# Editing an antibody Fv against a bacterial plasmid stabilization protein

The antibody covers a patch of this plasmid stabilization protein made of an N-terminal strand, a short loop and two helical stretches. Aromatic and aliphatic side chains lie there among lysines and acidic residues. All structures and outcomes here are computed, and no affinity was measured.

Target: MFQLIFTESYFKKEKTFLKKHNELTDKYKNILKLLELNPNHPSLKLHKLQGKFQDKYAISLTYSYRILLSFAVVENEILLIDIGNHEDVY

Starting Fv: VH: EVQLVESGGGLVQPGGSLRLSCAASGFTLSLFWMDWVRQAPGKGLEWVADVIHDGSNIIYNQRFKGRFTLSVDRSKNTLYLQMNSLRAEDTAVYYCARRVYWFGPFRYWGQGTLVTVSS VL: DIQMTQSPSSLSASVGDRVTITCKASQDINDYLAWYQQKPGKAPKLLIYSADILQTGVPSRFSGSGSGTDFTLTISSLQPEDFATYYCQQTDSNPWTFGQGTKVEIK

Modelled complex:
């Protein structure tokens, strides 16, 4: 089981995103629950990013929207970094 | 190891004030949703308030609005509950708790600190 | 505010019994429900969240079910350490509200 870390920056992005996309709130909650339990679950489509996002990962919220994250070195912790449109997050 | 240790409880007269402390260890308190939950003797549980980060994001149970104030001291990794205008019905054990996420359960709890409001 | 109503308020049971506790929400809360165990003089302990997800380290004899407004906590074979008070709690919207509790006593 992983511990999710909600940074102050991510908290602000999360609020803005869900205010704009309130219809996605339940889906978002389910994605976070699944991420805590099993980040490798196929529906998350977890994949490692390249280039300037080295050591960062993305999961799918919808076809258009992604969550950017990283894993902590010494703990089962997941740092939530960004949320938004695929083109804006990467 | 995650630990939450409440303190500051005691006997106080009606109309008085108390400040409760919740000292956190094993994690950075300001990175998590933190809550106060109370339990009157022989009664059920009642949510008081929650906070995340530096205290800029606080939500109170409206039943306590204006009387109770949360704050966070990042340098001491400590959460505070300032209680004013105390009444007999505020007599309870006050627990500090950490949530997983803003819609999630209370996964970690302190031992609680007893507040008794009596003349 | 979302009211949470537990049934029964108390029950007596023997070791090995199957125990069922119910919790009803005053409105649809999806699966945003948690169950806690509390022993006298101790803080509550999380057992189940999201209606049916077992918290790490909780024995598999505990299970949860339900969605919407009606939820159930089941202890498949009661053990001596399970005599406690059990609370449900909705995690759908603040204020975060709890059921009144169900005390499970030894027969």
């Amino acid at each position: 089981m992983f511990q999710l870390i909600f940074t102050e920056s991510y908290f602000k992005k999360e609020k803005t995103f869900l205010k704009k996309h309130n219809e996605l709130t339940d889906k978002y909650k389910n994605i976070l629950k699944l991420l805590e339990l099993n980040p490798n679950h196929p529906s998350l489509k977890l994949h490692k990013l390249q280039g300037k996002f080295q050591d960062k990962y993305a999961i799918s919220l919808t076809y258009s929207y992604r969550i950017l994250l990283s894993f902590a070195v010494v703990e089962n912790e997941i740092l939530l970094i960004d949320i938004g449109n695929h083109e804006d997050v990467y | 190891e995650v630990q939450l240790v409440e303190s500051g409880g005691g006997l106080v007269q009606p109309g008085g004030s108390l400040r409760l402390s919740c000292a956190a260890s094993g994690f950075t308190l300001s990175l998590f949703w933190m809550d106060w939950v109370r339990q009157a003797p022989g009664k059920g549980l009642e949510w008081v308030a929650d906070v995340i980060h530096d205290g800029s994001n606080i939500i109170y149970n409206q039943r306590f609005k204006g009387r109770f104030t949360l704050s966070v001291d990042r340098s001491k990794n400590t959460l505070y509950l300032q209680m004013n205008s105390l009444r007999a019905e505020d007599t309870a054990v006050y627990y500090c708790a950490r949530r997983v996420y803003w819609f999630g359960p209370f996964r970690y709890w302190g031992q609680g600190t007893l507040v008794t409001v009596s003349s | 505010d979302i009211q949470m109503t537990q049934s029964p308020s108390s029950l007596s049971a023997s070791v090995g019994d199957r125990v069922t506790i119910t919790c009803k929400a005053s409105q649809d809360i999806n699966d945003y429900l948690a169950w806690y165990q509390q022993k006298p003089g101790k803080a509550p302990k999380l057992l189940i969240y999201s209606a049916d997800i077992l918290q790490t380290g909780v024995p598999s004899r505990f299970s949860g079910s339900g969605s919407g407004t009606d939820f159930t906590l089941t202890i498949s074979s009661l053990q001596p350490e399970d005599f406690a008070t059990y609370y449900c709690q909705q995690t759908d919207s603040n204020p975060w509200t709890f059921g009144q509790g169900t005390k499970v006593e030894i027969k």

Numbering is sequential along each chain. Binder residues carry a VH or VL label, and unlabelled residues belong to the target.

In the starting model, CDR-H1 lay against Gln3 and Ile5 of the strand and joined CDR-H2 around Phe11. CDR-H3 reached Phe6 and the helical surface from Lys29 to Glu36, which VL also touched. Each design was made from the running best and compared with it.

## Design 1: VH F103Y + VL S50Q + VL T56M

With these edits in CDR-H3 and CDR-L2, predicted affinity was far lower. VH Phe103 had packed against Lys29 and Leu32, while VL Ser50 and VL Thr56 only grazed Lys33 and Met1. The variant had no reliable pose. A hydroxyl may be unwelcome beside Leu32, but the three edits cannot be separated.

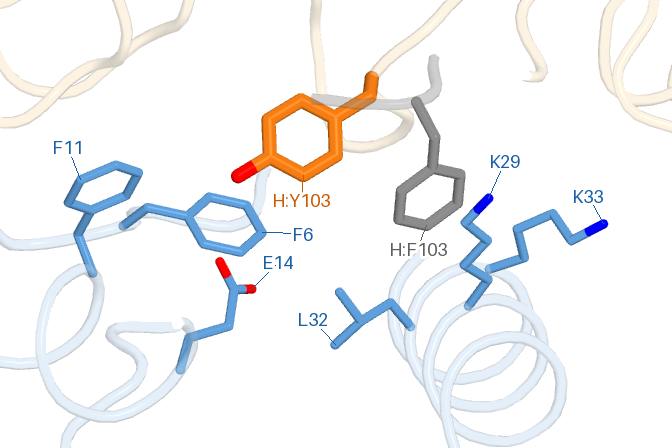
VH F103Y overlaid on the earlier pose near Lys29, Leu32 and Lys33, with the old side chain gray, the new one orange and target residues blue. Throughout, dashed lines are the polar contacts of just the one model drawn; the text counts only contacts that most of the models share.

## Design 2: VH H53Y + VH F103Y + VL Y49N

This combination came out far behind in the prediction. VH His53 in CDR-H2 had hydrogen-bonded to the backbone of Phe6 and Glu8, which a longer tyrosine might not manage. Framework VL Tyr49 had bonded to Glu36, and VH Phe103 was again replaced. Without a dependable pose, the cause remained open.

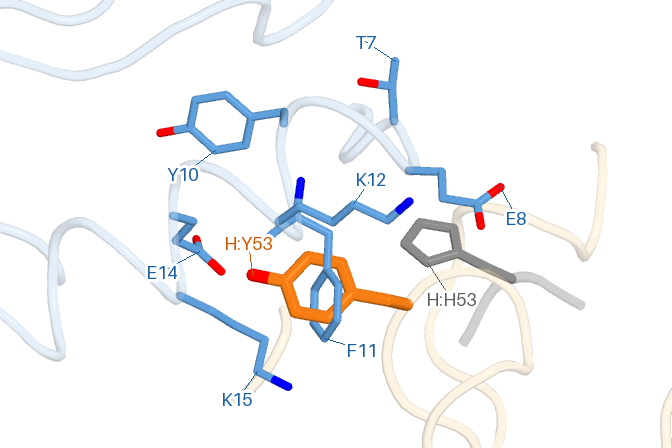
VH H53Y overlaid on the earlier pose near Thr7, Glu8 and Phe11.

## Design 3: VL N30K + VL S50W

The modelled interaction got stronger with this pair. Two glancing contacts became closer packing: VL Lys30 in CDR-L1 against Asp26, and VL Trp50 in CDR-L2 against Lys33. An indole offers a broad face to a lysine's hydrocarbon stem, and a positive charge plausibly suits the vicinity of Asp26.

VH Val100 also gained contact with Phe6, while VH Leu31 left Ile5 and VL Tyr32 lost its hydrogen bond to Asp26. Both edits were carried forward.

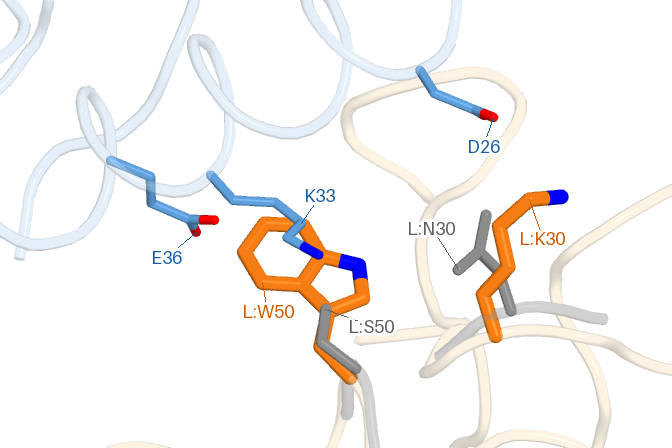
VL S50W and VL N30K with Asp26, Lys33 and Glu36.

## Design 4: VH V100R + VL Y32D + VL W50S

These edits were expected to hurt. VH Arg100 in CDR-H3 traded Phe6 for Gln3. VL Asp32 in CDR-L1 formed salt bridges with Lys29 and Lys33, VL Ser50 hydrogen-bonded to Lys33, and VL Ile53 lost Leu37. The new polar bonds, which must compete with water, may not have repaid the lost packing.

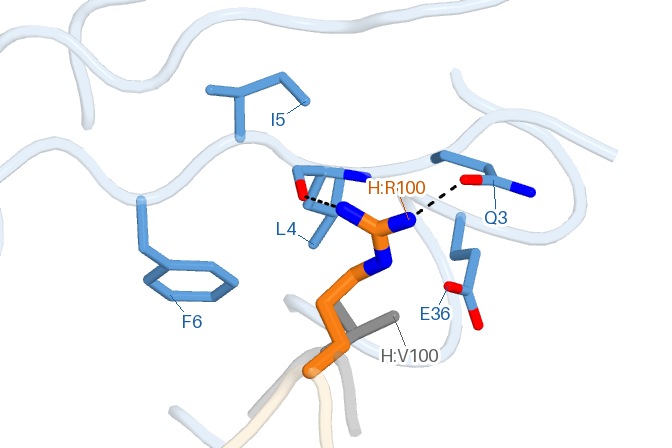
VH V100R with Gln3, Leu4 and Phe6.

## Design 5: VH V100T + VH F103M

This CDR-H3 pair was far inferior by the score. VH Thr100 kept the valine's contacts with Leu4 and Phe6, and VH Leu31 regained Ile5. VH Met103, however, held Lys29 and lost Leu32. That makes the missing ring the likelier cause, though it was not isolated here.

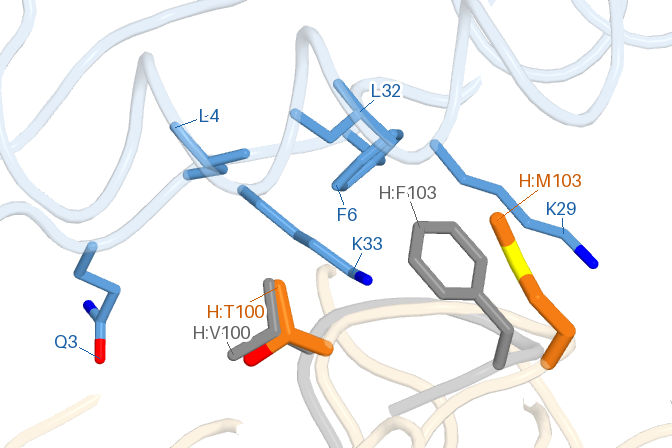
VH V100T and VH F103M with Leu4, Phe6, Lys29 and Leu32.

## Design 6: VH W33I + VH R107S + VL W50S

Predicted affinity fell sharply with these three smaller side chains. They removed the CDR-H1 indole on Phe11, the CDR-H3 salt bridge to Glu36 and the CDR-L2 indole on Lys33. No trustworthy pose emerged, perhaps because several supports went at once.

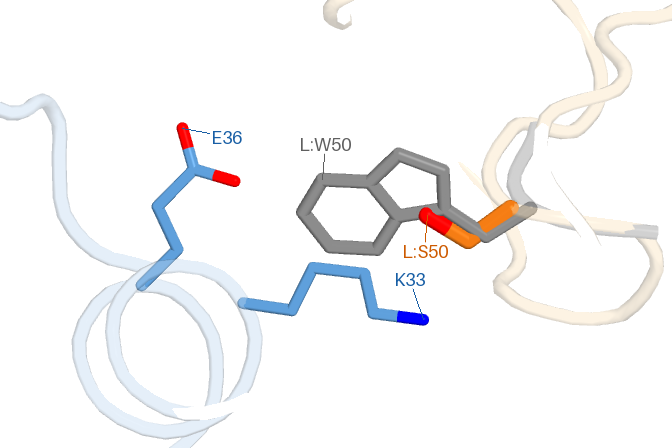
VL W50S with Lys33 and Glu36.

## Design 7: VH V100Y + VL W50N

The pair finished far behind in the prediction. VH Tyr100 lay against Glu36 instead of Leu4 and Phe6, suggesting that the ring did not fit the valine's place. VL Asn50 still touched Lys33 but offered less surface than tryptophan. Either edit could have been responsible.

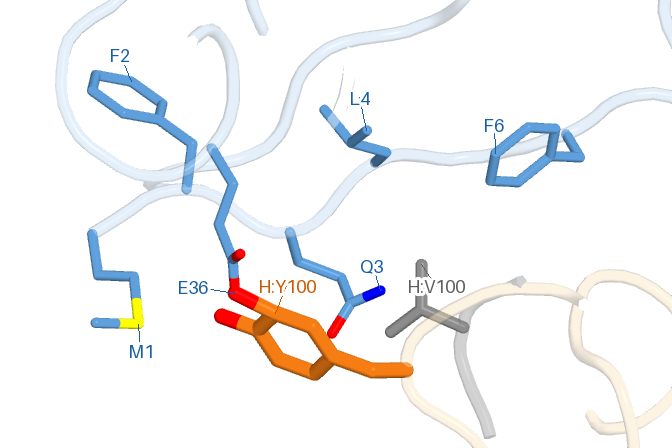
VH V100Y with Leu4, Phe6 and Glu36.

## Design 8: VL D92Y

This CDR-L3 edit weakened the modelled interaction. VL Asp92 had only brushed Lys29. The tyrosine made a backbone hydrogen bond with it, and VL Tyr32 gained packing on Lys33. These gains do not explain the decline, though losing a negative charge near a lysine might.

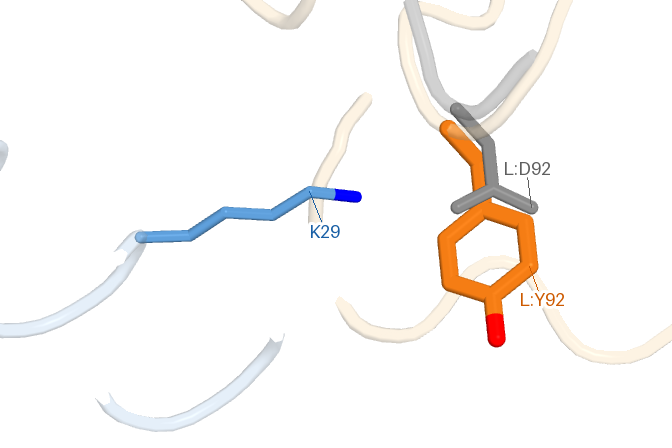
VL D92Y with Lys29.

## Design 9: VH W102N

Predicted affinity was lower after this CDR-H3 edit. VH Trp102 had packed on Lys29, whereas the asparagine scarcely reached Glu14, and VH Val100 lost Phe6. A small amide probably could not fill the space that the indole occupied between the helices.

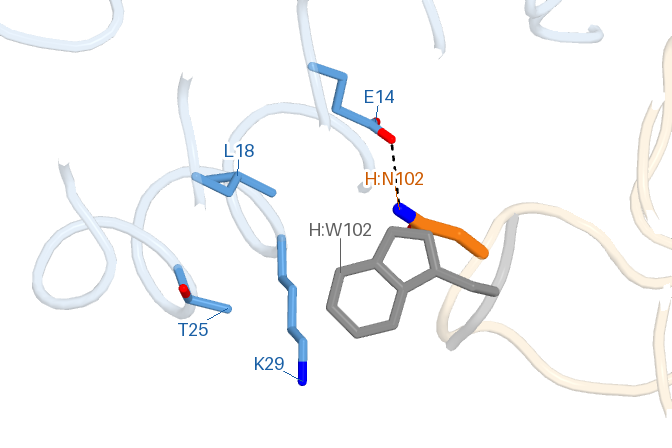
VH W102N with Glu14, Leu18 and Lys29.

## Design 10: VH W33V

Valine at this CDR-H1 position was inferior by the score. The tryptophan had rested on Phe11, but valine made no lasting target contact, suggesting that reach matters as well as hydrophobicity. Elsewhere, VH Trp102 gained Leu18 and VL Tyr49 lost Met1.

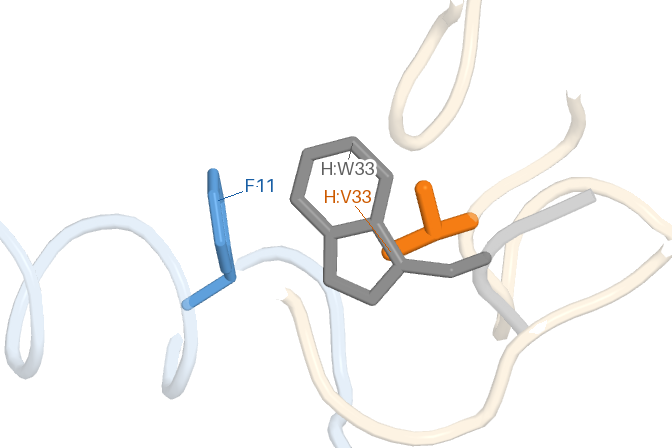
VH W33V with Phe11.

## Design 11: VH R107Y

This CDR-H3 edit left predicted affinity about the same. A tyrosine hydrogen bond replaced the salt bridge to Glu36, so a neutral donor apparently sufficed. VH Trp102 again gained Leu18, and VL Tyr49 lost Met1. The running best kept its arginine.

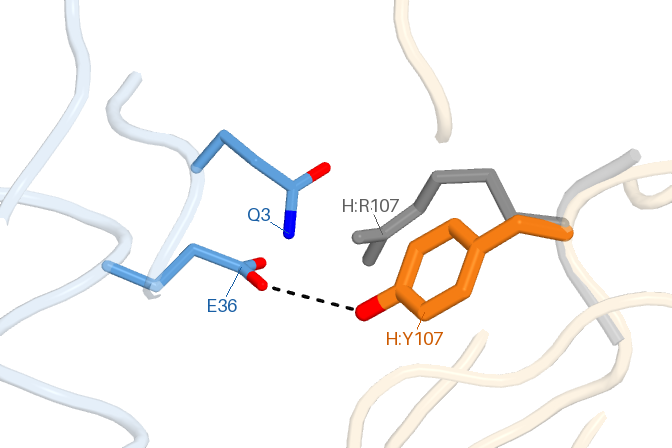
VH R107Y with Gln3 and Glu36.

## Design 12: VH V100D

Aspartate came out ahead in the prediction. It gave up the valine's packing on Leu4 and Phe6 and only skimmed Gln3 and Phe6, so its contacts do not explain the gain. The accompanying shifts, VH Trp102 onto Leu18 and VL Tyr49 off Met1, had also occurred in designs that did not improve. An effect on the shape of CDR-H3 is one untested possibility. VH V100D joined the running best.

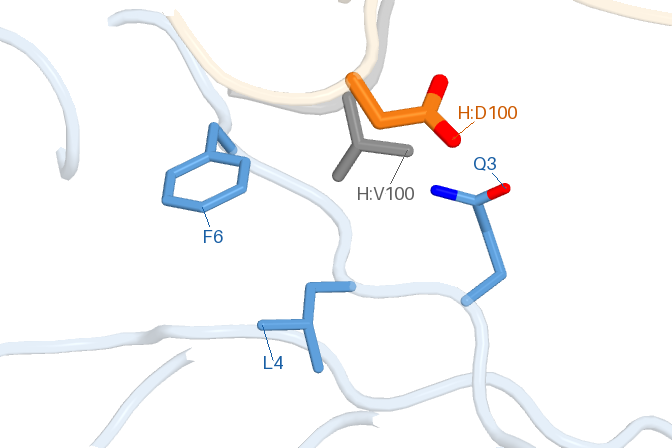
VH V100D with Gln3, Leu4 and Phe6.

## Design 13: VH R98M + VH Y101M + VL Y32W

The modelled interaction got weaker with this set. In CDR-H3, VH Met98 lost the hydrogen bond to Gln3. VH Met101 kept Leu4 and Phe6 but lost Leu32 and the bond to Glu36; methionine can mimic some of a tyrosine's packing but lacks its hydroxyl.

VL Trp32 added contact with Asn30, and VL Asp92 formed a salt bridge with Lys29. These apparently did not offset the losses, which extended to other contacts on Gln3, Phe11 and Lys33. VH Asp100 also came close to the like-charged Glu36.

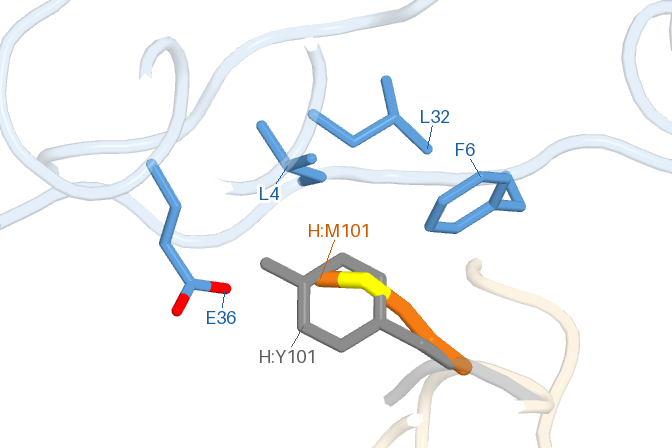
VH Y101M with Leu4, Phe6, Leu32 and Glu36.

## Design 14: VH N57I + VH W102Q + VH F103D

These edits were expected to hurt badly. VH Asn57 in CDR-H2 had touched Phe11 and hydrogen-bonded to Lys15. VH Trp102 had covered Leu18, Tyr28 and Lys29, and VH Phe103 had covered Lys29, Leu32 and Lys33. The variant could not be placed with confidence, plausibly because polar side chains replaced both rings on largely nonpolar contacts.

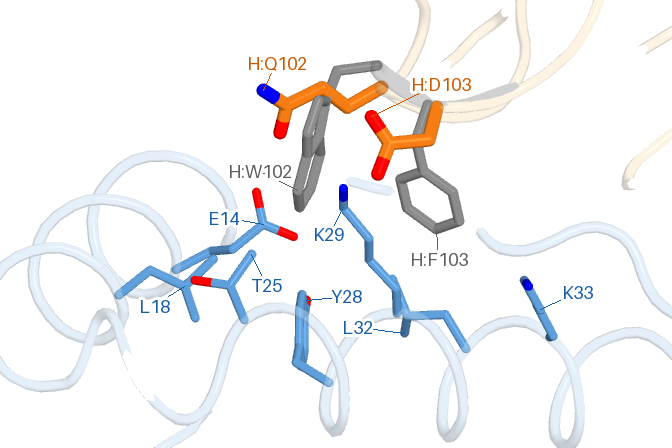
VH W102Q and VH F103D overlaid on the earlier pose near Leu18, Tyr28, Lys29 and Leu32.

## Design 15: VH F103L

Leucine alone made predicted affinity far lower. The phenylalanine had spanned Lys29, Leu32 and Lys33, and without it no convincing pose was found. Every design replacing it, whether with tyrosine, methionine, aspartate or leucine, fared much worse, though only this one isolated the position. The site seems to need the size and shape of a plain phenyl ring.

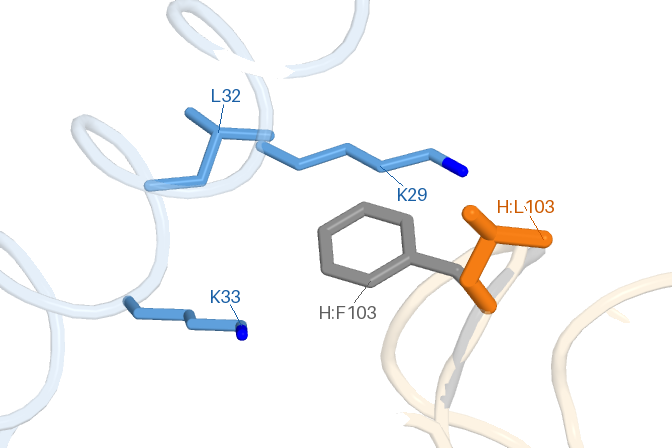
VH F103L overlaid on the earlier pose near Lys29, Leu32 and Lys33.

## Design 16: VH S56V + VH N57R + VL D52S

This combination was superior by the score. In CDR-H2, VH Ser56 had made no persistent contact, whereas valine packed on Glu8 and Phe11. VH Arg57 stayed on Phe11 but exchanged a hydrogen bond to Lys15 for a like-charge approach. VL position 52 in CDR-L2 had no steady contact before or after.

Glu8 lost both its salt bridge with framework VH Arg74 and its unfavorable proximity to VH Asp54, while VH Trp102 gained Glu14. Fuller burial of Phe11 is a plausible reason for the gain, but no edit was isolated. All three were kept.

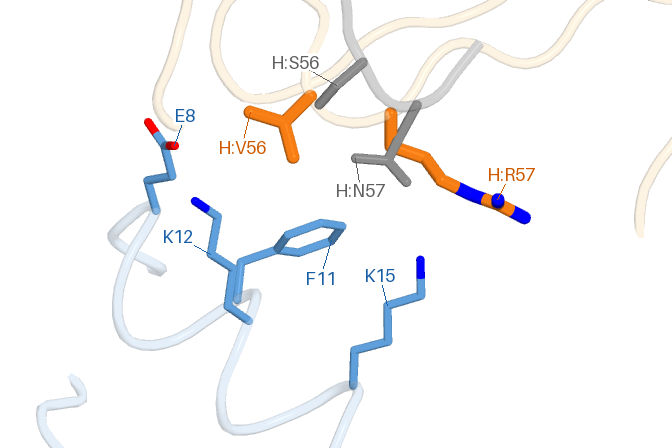
VH N57R and VH S56V with Glu8, Phe11 and Lys15.

## The resulting Fv

Design 16 was the overall best, with a confidently modelled interface and predicted affinity far above the start. It carried VH S56V + N57R + V100D and VL N30K + S50W + D52S.

Final Fv: VH: EVQLVESGGGLVQPGGSLRLSCAASGFTLSLFWMDWVRQAPGKGLEWVADVIHDGVRIIYNQRFKGRFTLSVDRSKNTLYLQMNSLRAEDTAVYYCARRDYWFGPFRYWGQGTLVTVSS VL: DIQMTQSPSSLSASVGDRVTITCKASQDIKDYLAWYQQKPGKAPKLLIYWASILQTGVPSRFSGSGSGTDFTLTISSLQPEDFATYYCQQTDSNPWTFGQGTKVEIK

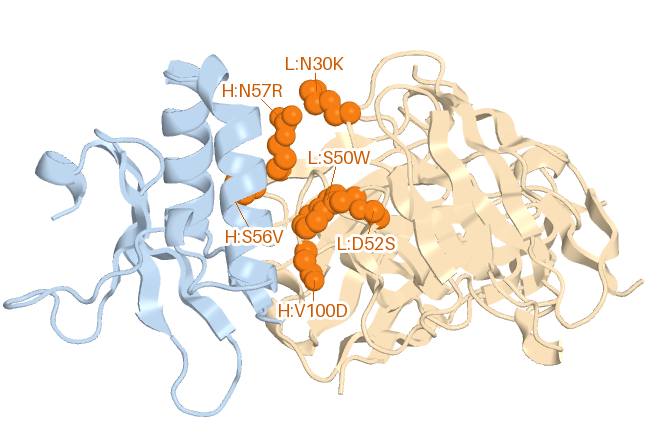
The final complex, with the target pale blue, the binder pale orange and side chains changed from the start as orange spheres.

## What this target wants

The predictions favor aromatic packing on the helices. The clearest preference is for VH Phe103 against Leu32 and the stems of Lys29 and Lys33, with VH Trp102 beside it. Phe11 suits a hydrophobic surround that includes the long reach of VH Trp33. Grouped edits also support VH Val56 there, VL Trp50 on Lys33, VL Lys30 by Asp26, and VH Tyr101 spanning Leu4, Phe6, Leu32 and Glu36.

Among polar contacts, the best model retains VH His53 on the Phe6 backbone, VH Arg98 on Gln3, VL Asp31 on Lys33 and VL Tyr49 on Glu36. At VH 107, either arginine or tyrosine can serve Glu36. Aspartate is favored over valine at VH 100, and over tyrosine at VL 92, for reasons the contacts leave unclear.

The predictions argue against shrinking the interface aromatics, even to other hydrophobic residues, and against trading their packing for salt bridges merely because the target is rich in lysine.